The target is ribosomal RNA large subunit methyltransferase H from Terriglobales.

Target sequence: MTELTLSAIVSKRSRAKSDEFQALTDRYLARAAHYMPAQALNFESEDALSAWIAKAPGRAAAHAILFDPRGKTLTSDEFAHTLGRLRDDGAQRIVFAIGPADGWSDQARTRAAALVSFGRITLPHELARVVAAEQIYRALTILAGHPYHLGH

Starting binder sequence: SEYTPEEQAAFVKAAQKQIKELRKRAAKHKGHKILLKEILRVMDIVASDSRELYNALKRIAEKLLAE

The two are predicted to dock like this:
């Protein structure tokens, strides 16, 4: 069964400031876990994330979907279809990653399975995590035919 | 239960008014200015897509404005 990970690059100068944003993120990931195993896992650098993505004995490489302002702007249906294609193609691990404050390196962008944009805005990491978690849950409800998504 | 197109349009219209009012309050509020601005921006983005997330963010903005 495909495992989902929502991650962010969080330097030691970055800090979570609001328990309410964390609670929202946890709530949407808990709902997502009803459909697929889902977790949150943050990394201090792109190198740490890359090591976690990499293939290892007994562990397939993860498919990385990066949130990036230069990425493709998708409707909720298109985002769900992207996730569904990876799942149906047999992906064992999928990571959705929010980049560092100064953006993804060119190497990270080149290695990613997809780049997705929330639009041309930059969000604080806590808020970006909430939005990403809700969008992941919404995508899973679309794939399952659950009425949470009322259309656009 | 499903929302009709009319109900969805009414929600979005009400959300636009609420965001305008909250922006006025945020402009006068002495704390949390950057965070409030960004919450209200996301509320505007998600209003047509997720009523639940919109309402959760609105509640957070109202709590911050009360401080």
């Amino acid at each position: 069964m495909t495992e989902l990970t929502l991650s962010a690059i969080v330097s030691k100068r970055s800090r979570a400031k609001s328990d309410e944003f964390q609670a929202l993120t946890d709530r949407y990931l808990a709902r997502a876990a009803h459909y697929m195993p889902a977790q949150a896992l943050n990394f201090e650098s792109e190198d740490a994330l890359s090591a976690w993505i990499a293939k290892a004995p007994g562990r397939a490489a993860a498919h990385a979907i990066l949130f990036d302002p230069r990425g493709k702007t998708l409707t909720s249906d298109e985002f769900a279809h992207t996730l569904g294609r990876l799942r149906d193609d047999g992906a064992q691990r999928i990571v959705f990653a929010i980049g560092p404050a100064d953006g993804w390196s060119d190497q990270a962008r080149t290695r990613a399975a997809a780049l997705v944009s929330f639009g041309r805005i930059t969000l604080p990491h806590e808020l970006a995590r909430v939005v990403a978690a809700e969008q992941i849950y919404r995508a899973l409800t679309i794939l399952a035919g659950h009425p949470y998504h009322l259309g656009h | 239960s499903e929302y009709t197109p009319e109900e969805q349009a009414a929600f979005v219209k009400a959300a636009q008014k609420q965001i305008k009012e909250l922006r006025k309050r945020a402009a006068k509020h002495k704390g949390h200015k950057i965070l409030l601005k960004e919450i209200l921006r996301v509320m505007d983005i998600v209003a047509s897509d997720s009523r639940e997330l919109y309402n959760a963010l609105k509640r957070i903005a109202e709590k911050l404005l009360a401080e």

All structures and effects described here are computed predictions, and none has been tested experimentally.

The first step is S50D, a variant predicted to bring neither gain nor loss in binding. The binder's loop residue S50 hydrogen-bonds to the target's E134, R138 and Y148, whereas aspartate holds no steady contact and the binder shifts position. The contacts do not explain why this costs so little. The starting design remains the parent sequence, the best so far, on which each step is built and against which it is judged.

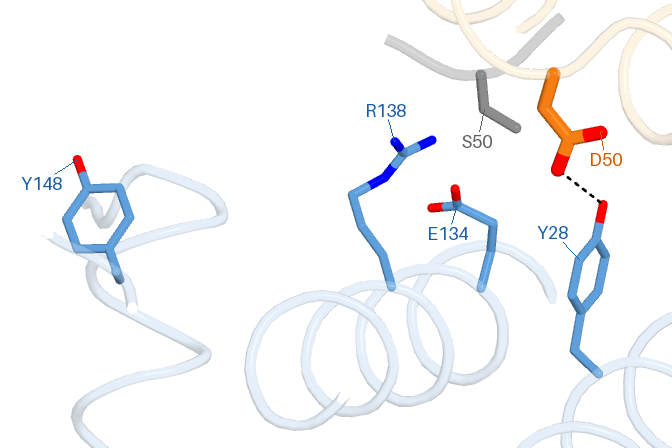
S50D near the target's E134, R138 and Y148, with the old side chain in gray, the new one in orange and target residues in blue. Each close-up shows one of several predicted models, with close polar atoms joined by dashes; a bond that most other predictions lack is treated as absent in the text.

Adding I39L and L57F is expected to make binding about the same. In helix 2, leucine rests on the target's F21 as isoleucine does. In helix 3, L57 only grazes the target, while the larger phenylalanine lies against its F21, L127, V130 and V131. The binder's R51 also gains a backbone hydrogen bond with the target's H152. The extra contact brings no clear benefit, and neither swap is kept.

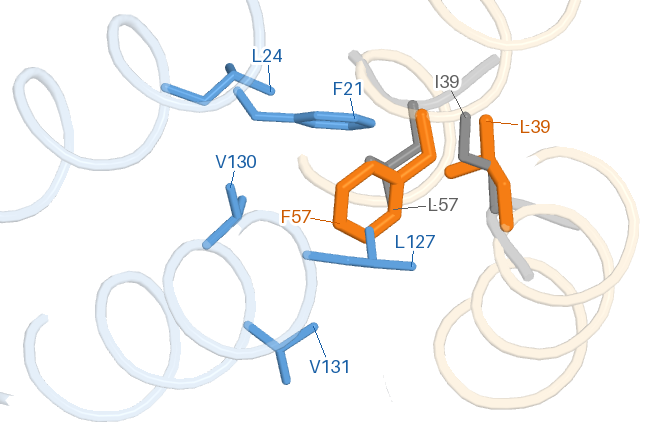
L57F and I39L with the target's F21, L24, L127, V130 and V131.

Swap in V42F and I60H, and the binder ends up weaker in the prediction, with no reliable placement on the target. In the parent sequence, V42 sits against the target's L123 and L127, and I60 against its E20 and F21. A bulky ring may crowd the first site, or polar histidine may suit the second poorly.

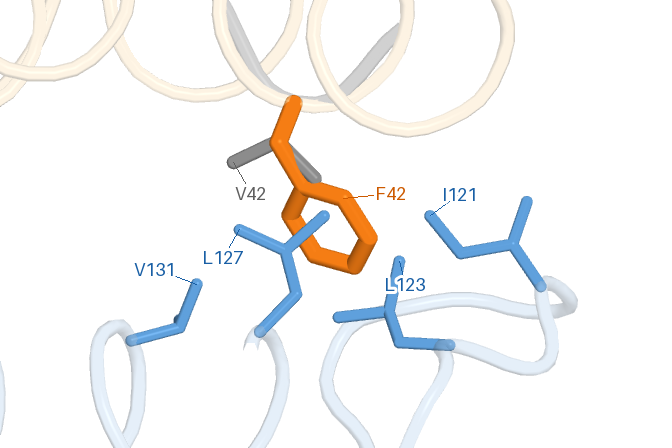
V42F, laid onto the earlier design's pose, with the target's I121, L123, L127 and V131.

The R59M variant is dropped, as it is predicted to bind worse and has no dependable bound structure. R59, in helix 3, has no lasting contact with the target, so the contacts do not explain the loss.

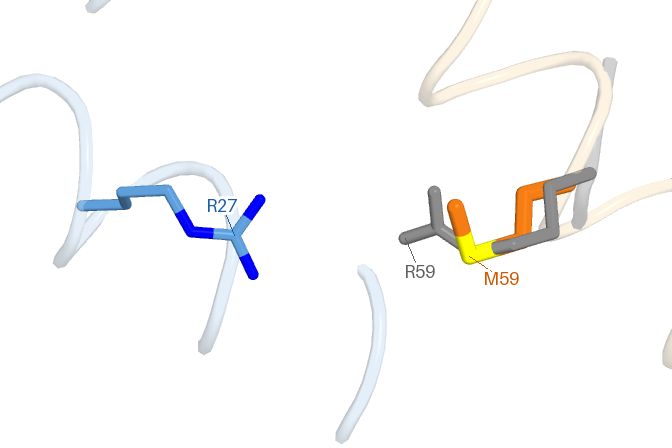
R59M beside the target's R27.

Adding V42I and D49N is expected to weaken binding, and the complex becomes uncertain. Isoleucine enlarges the side chain facing the target's L123 and L127. Asparagine removes the charge from the binder's D49, a loop residue that hydrogen-bonds to the target's Q135 and, through its own backbone, to R138. Either swap could be responsible.

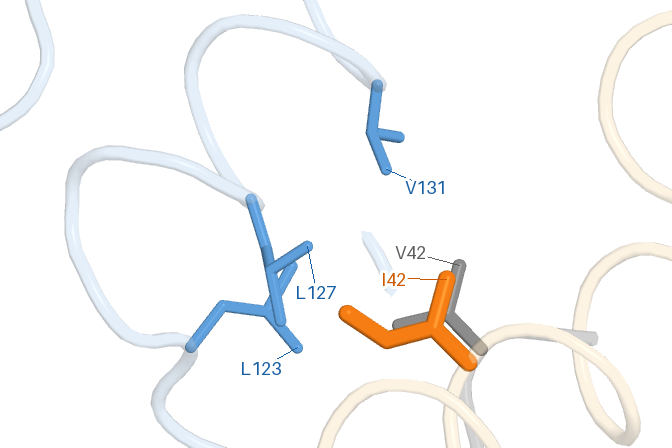
V42I with the target's L123, L127 and V131.

With V42D, L53K and L57W swapped in, the binder ends up weaker in the model and finds no convincing position. Charges replace both V42, on its leucine patch, and L53, which lies against the target's E134, while position 57 receives a very large ring. Burying charged groups is generally costly, which may contribute here.

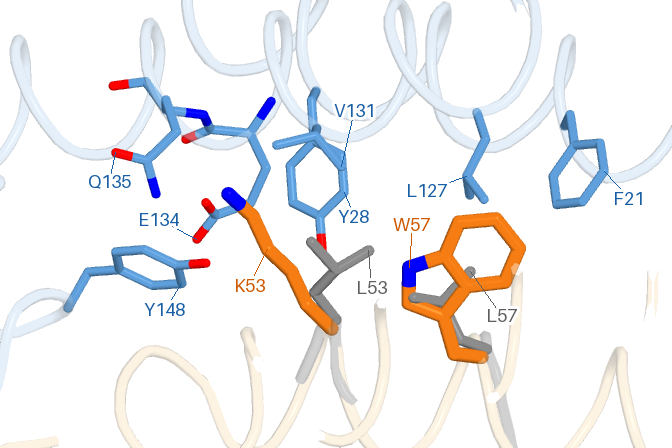
L53K and L57W, laid onto the earlier design's pose, with target residues including F21, Y28, V131 and E134.

The E2L and D49R variant is predicted to bind better and becomes the parent sequence. Near the binder's N-terminus, leucine settles on the target's L150, which glutamate only brushes. R49 retains the hydrogen bonds to the target's Q135 and R138 and adds one to the backbone of L74, plausibly through arginine's longer reach. The binder's L53 also gains contact with the target's V130. Both swaps add contacts, so neither can claim the gain alone.

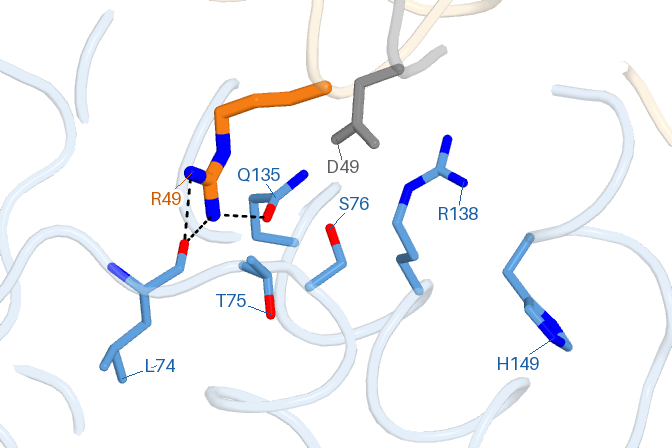
D49R with target residues including L74, Q135 and R138.

Adding L40A, A47K and E52D is expected to tighten binding, and all three are carried forward. Positions 40 and 47, in helix 2, have no steady target contact before or after. In helix 3, the shorter D52 preserves the hydrogen bond to the target's Y28, the salt bridge with R31 and the backbone bond with H152. It no longer leans on Y28, and it rests against Y148 instead of hydrogen-bonding to it. The binder's I60 gains the target's L24, while its R41 leaves the target's I121. These small changes do not pinpoint the benefit.

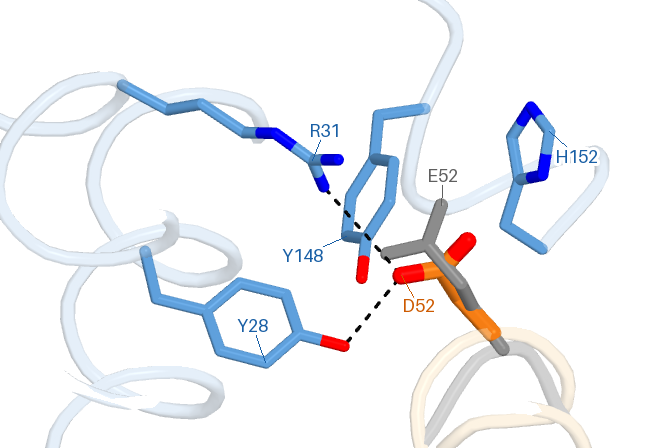
E52D with the target's Y28, R31, Y148 and H152.

Swap in V42I and L53I, and the predicted result is a much weaker binder with no trustworthy pose. The binder's L53 by now nestles among the target's Y28, V130, V131 and E134. Isoleucine branches closer to the backbone and may fit there badly, although V42I, also present in an earlier loss, is equally suspect.

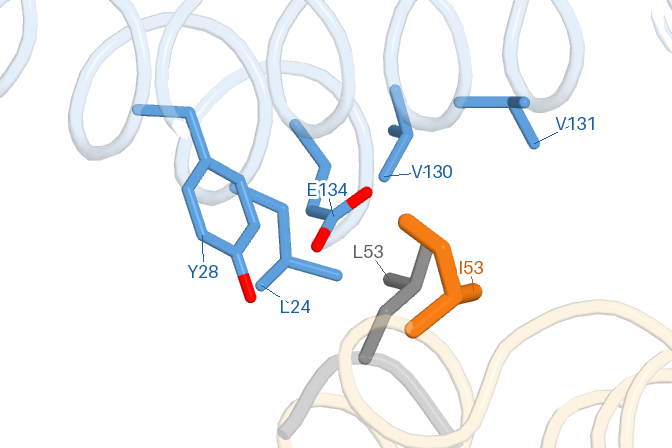
L53I with the target's L24, Y28, V130, V131 and E134.

The E38Y, R49H and R51E variant is predicted to bind far worse and is dropped. Tyrosine extends the contact of helix 2 from the target's P124 to F21 and L127, but the binder sits differently. H49 makes none of arginine's hydrogen bonds, and E51 loses hold of the target's H152. The added packing apparently cannot compensate for these lost anchors.

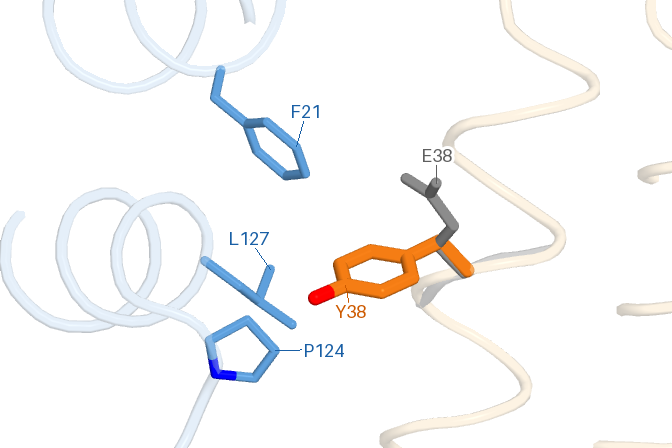
E38Y with the target's F21, P124 and L127, the old binder laid onto the new pose.

Adding S50T and I60V is expected to make binding much weaker. Threonine hydrogen-bonds to the target's Y148 in place of E134 and R138, and the shorter valine no longer reaches its L24. The binder's I45, V46 and R49 lose their respective contacts with the target's L123, V131 and L74, and its R59 comes near the like-charged R27 of the target. Two conservative swaps thus seem to loosen much of the interface.

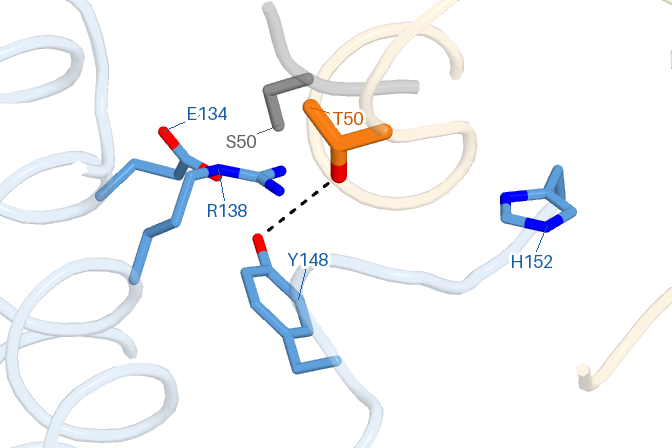
S50T with the target's E134, R138, Y148 and H152.

With L35F and L53F swapped in, the binder ends up far weaker in the model. F35 stays on the target's F21, but F53 retains only V131 of leucine's partners. The binder shifts, and its I45, V46 and R49 lose the same contacts as in the previous step. The ring may be too large for the pocket around position 53.

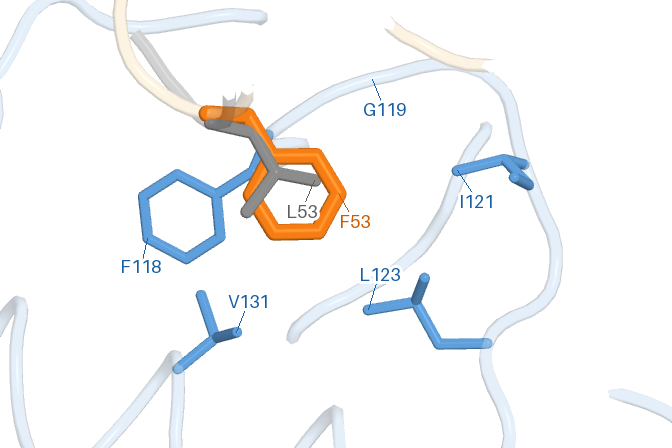
L53F with target residues including F118, L123 and V131, the old binder laid onto the new pose.

The S1W variant shows no appreciable gain or loss in predicted binding and is not retained. Serine skims the target's L150, and tryptophan does little more at L150 and G151, although the binder's I45 picks up the target's I121. A flexible chain end may be unable to hold a ring in place.

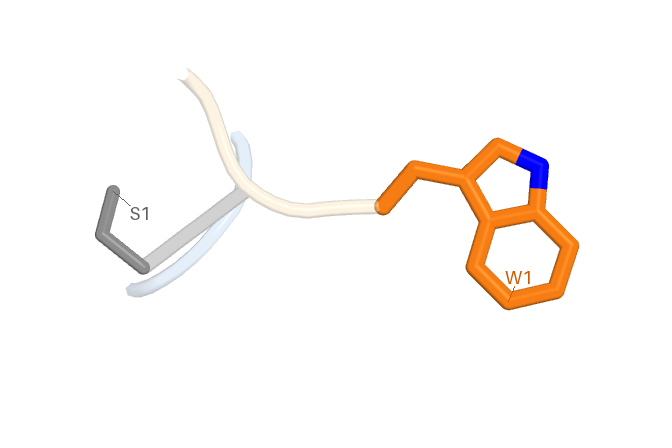
S1W, with the old binder laid onto the new pose and no target residue close enough to draw.

Adding R41Y and S50K is expected to weaken binding sharply, leaving the binder's placement unresolved. R41 has only slight contact with the target's T122 and L123, whereas S50 hydrogen-bonds to its E134 and R138. Lysine would bring a long, positive side chain close to that arginine, a possible cause that cannot be separated from the tyrosine.

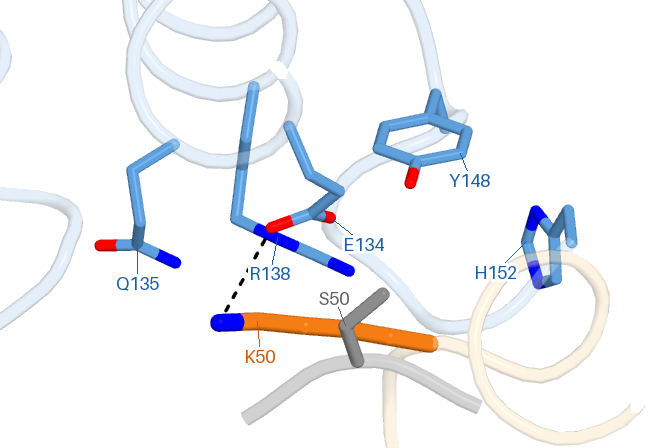
S50K with target residues including E134, R138 and Y148.

Swap in L53Y alone, and the binder ends up much weaker in the prediction, without a credible bound structure. This step isolates position 53. The pocket formed by the target's Y28, V130, V131 and E134 appears to suit leucine's size and shape, and probably cannot accommodate a rigid ring with a hydroxyl.

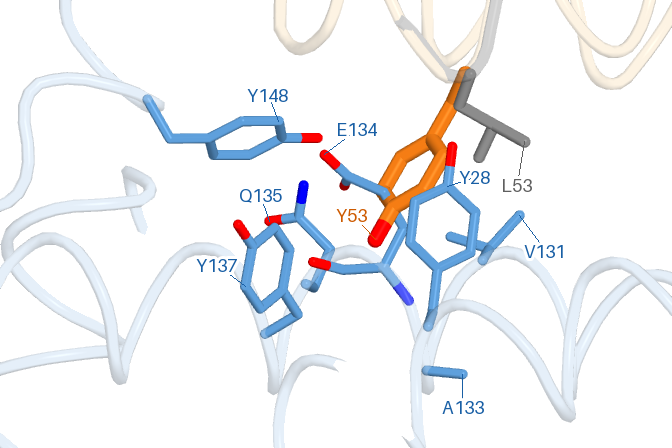
L53Y, laid onto the earlier design's pose, with target residues including Y28, V131 and E134.

The I45L and N55F variant is predicted to bind better and becomes the parent sequence. In helix 2, position 45 moves from the target's L123 to F118, while the binder's V46 loses the target's V131. Position 55, in helix 3, has no steady contact as either residue. Leucine may fit this hydrophobic loop better, but an indirect effect of F55 is also possible.

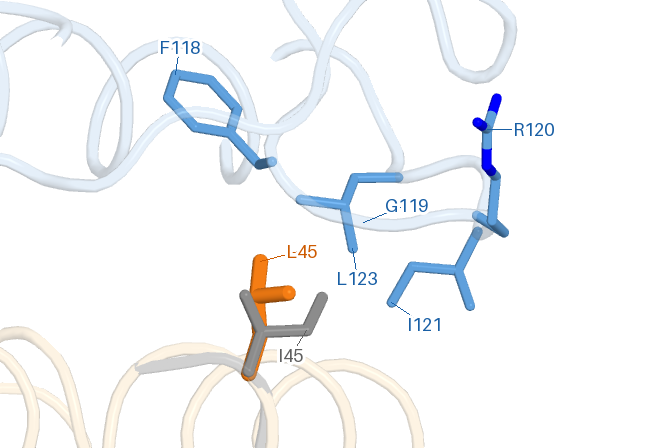
I45L with target residues including F118, I121 and L123.

Adding S1W, E38I and K63R is expected to leave binding much as it is. W1 again only skims the target. I38 reaches the target's L127 as well as P124, R63 forms a salt bridge with the target's E20, which lysine hardly meets, and the binder's V46 regains the target's V131. These additional contacts yield no clear advantage, and the parent sequence stands.

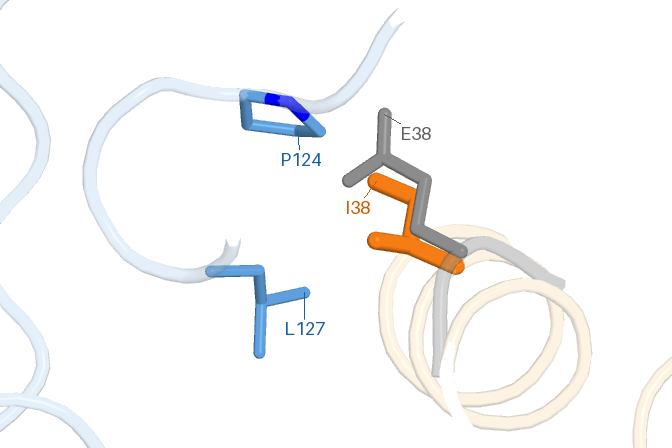
E38I with the target's P124 and L127.

With R49Q and L53Y swapped in, the model gives a far weaker binder in a different orientation. Q49 trades arginine's bonds to the target's L74, Q135 and R138 for contact with R120, including a hydrogen bond to its backbone. Y53 lies against the target's F118 and V131, away from most of leucine's pocket. Since L53Y is already damaging alone, the cost of glutamine is unknown.

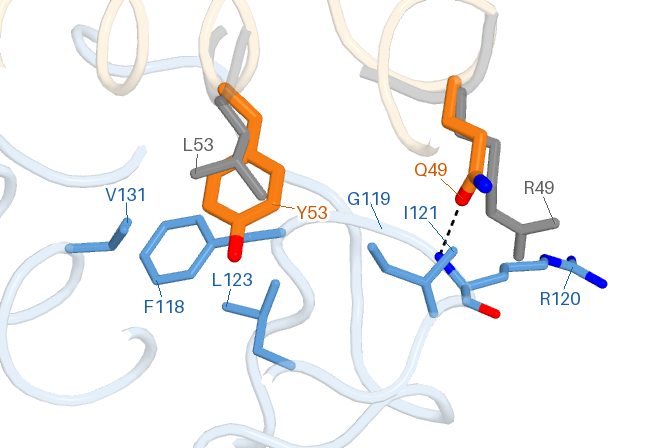
L53Y and R49Q with target residues including F118, R120 and V131, the old binder laid onto the new pose.

The K30P variant is predicted to bind better and is kept. Neither residue at this loop position contacts the target steadily, so the interface offers no explanation. Proline restricts the backbone and may steady the loop leading into helix 2.

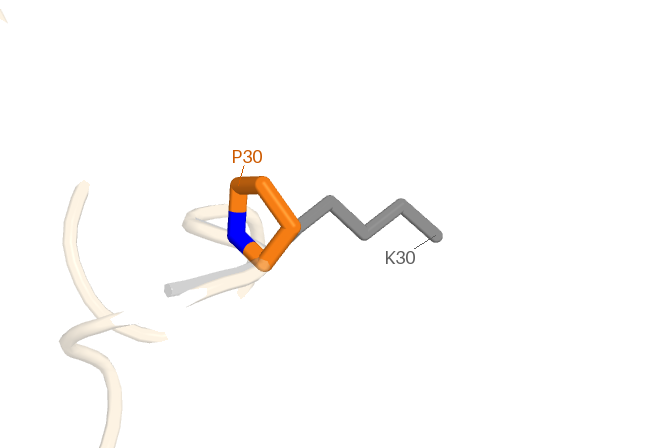
K30P, with no target residue close enough to draw.

This variant is the best overall, carrying E2L, K30P, L40A, I45L, A47K, D49R, E52D and N55F. It is predicted to bind far better than the starting design, with a confidently modelled interface.

Final binder sequence: SLYTPEEQAAFVKAAQKQIKELRKRAAKHPGHKILLKEIARVMDLVKSRSRDLYFALKRIAEKLLAE

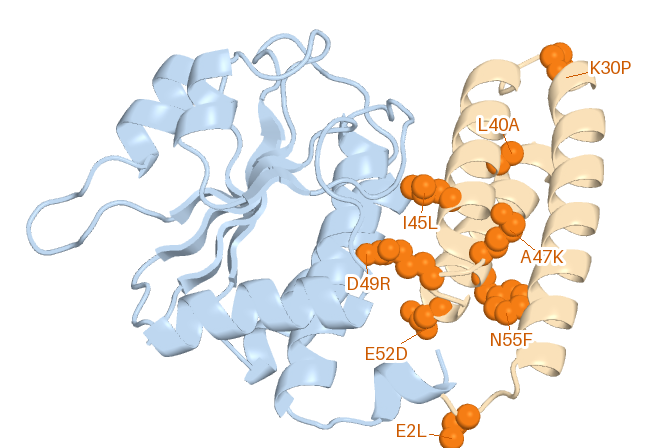
The final complex, with the target in pale blue, the binder in pale orange and side chains that differ from the start as orange spheres.

The predictions favor a binder that covers this target's hydrophobic surface with medium-sized aliphatic side chains. The binder's L53 is central, filling the pocket of the target's Y28, V130, V131 and E134. Around it, the binder's V42 meets the target's L123 and L127, L45 meets F118 and I121, and V46 meets V131. The binder's L35, I39 and I60 cover the target's F21, and its L2 rests on the target's L150.

Polar anchors complete the favored arrangement. These are a long hydrogen-bond donor at binder position 49, reaching the target's L74 backbone and Q135, a small serine at 50 beside the target's E134 and R138, and a short acid at 52 facing the target's Y28 and R31. The backbone at binder positions 51 and 52 pairs with the target's H152.

The predictions argue most clearly against replacing the binder's L53, especially with tyrosine, and against R59M. Every variant altering V42 also fares worse, as does every one replacing R49, though always alongside other swaps. Extra contacts from positions 1, 38, 57 and 63 bring no evident reward in the combinations tried, whereas proline at position 30 improves predicted binding without any steady contact with the target.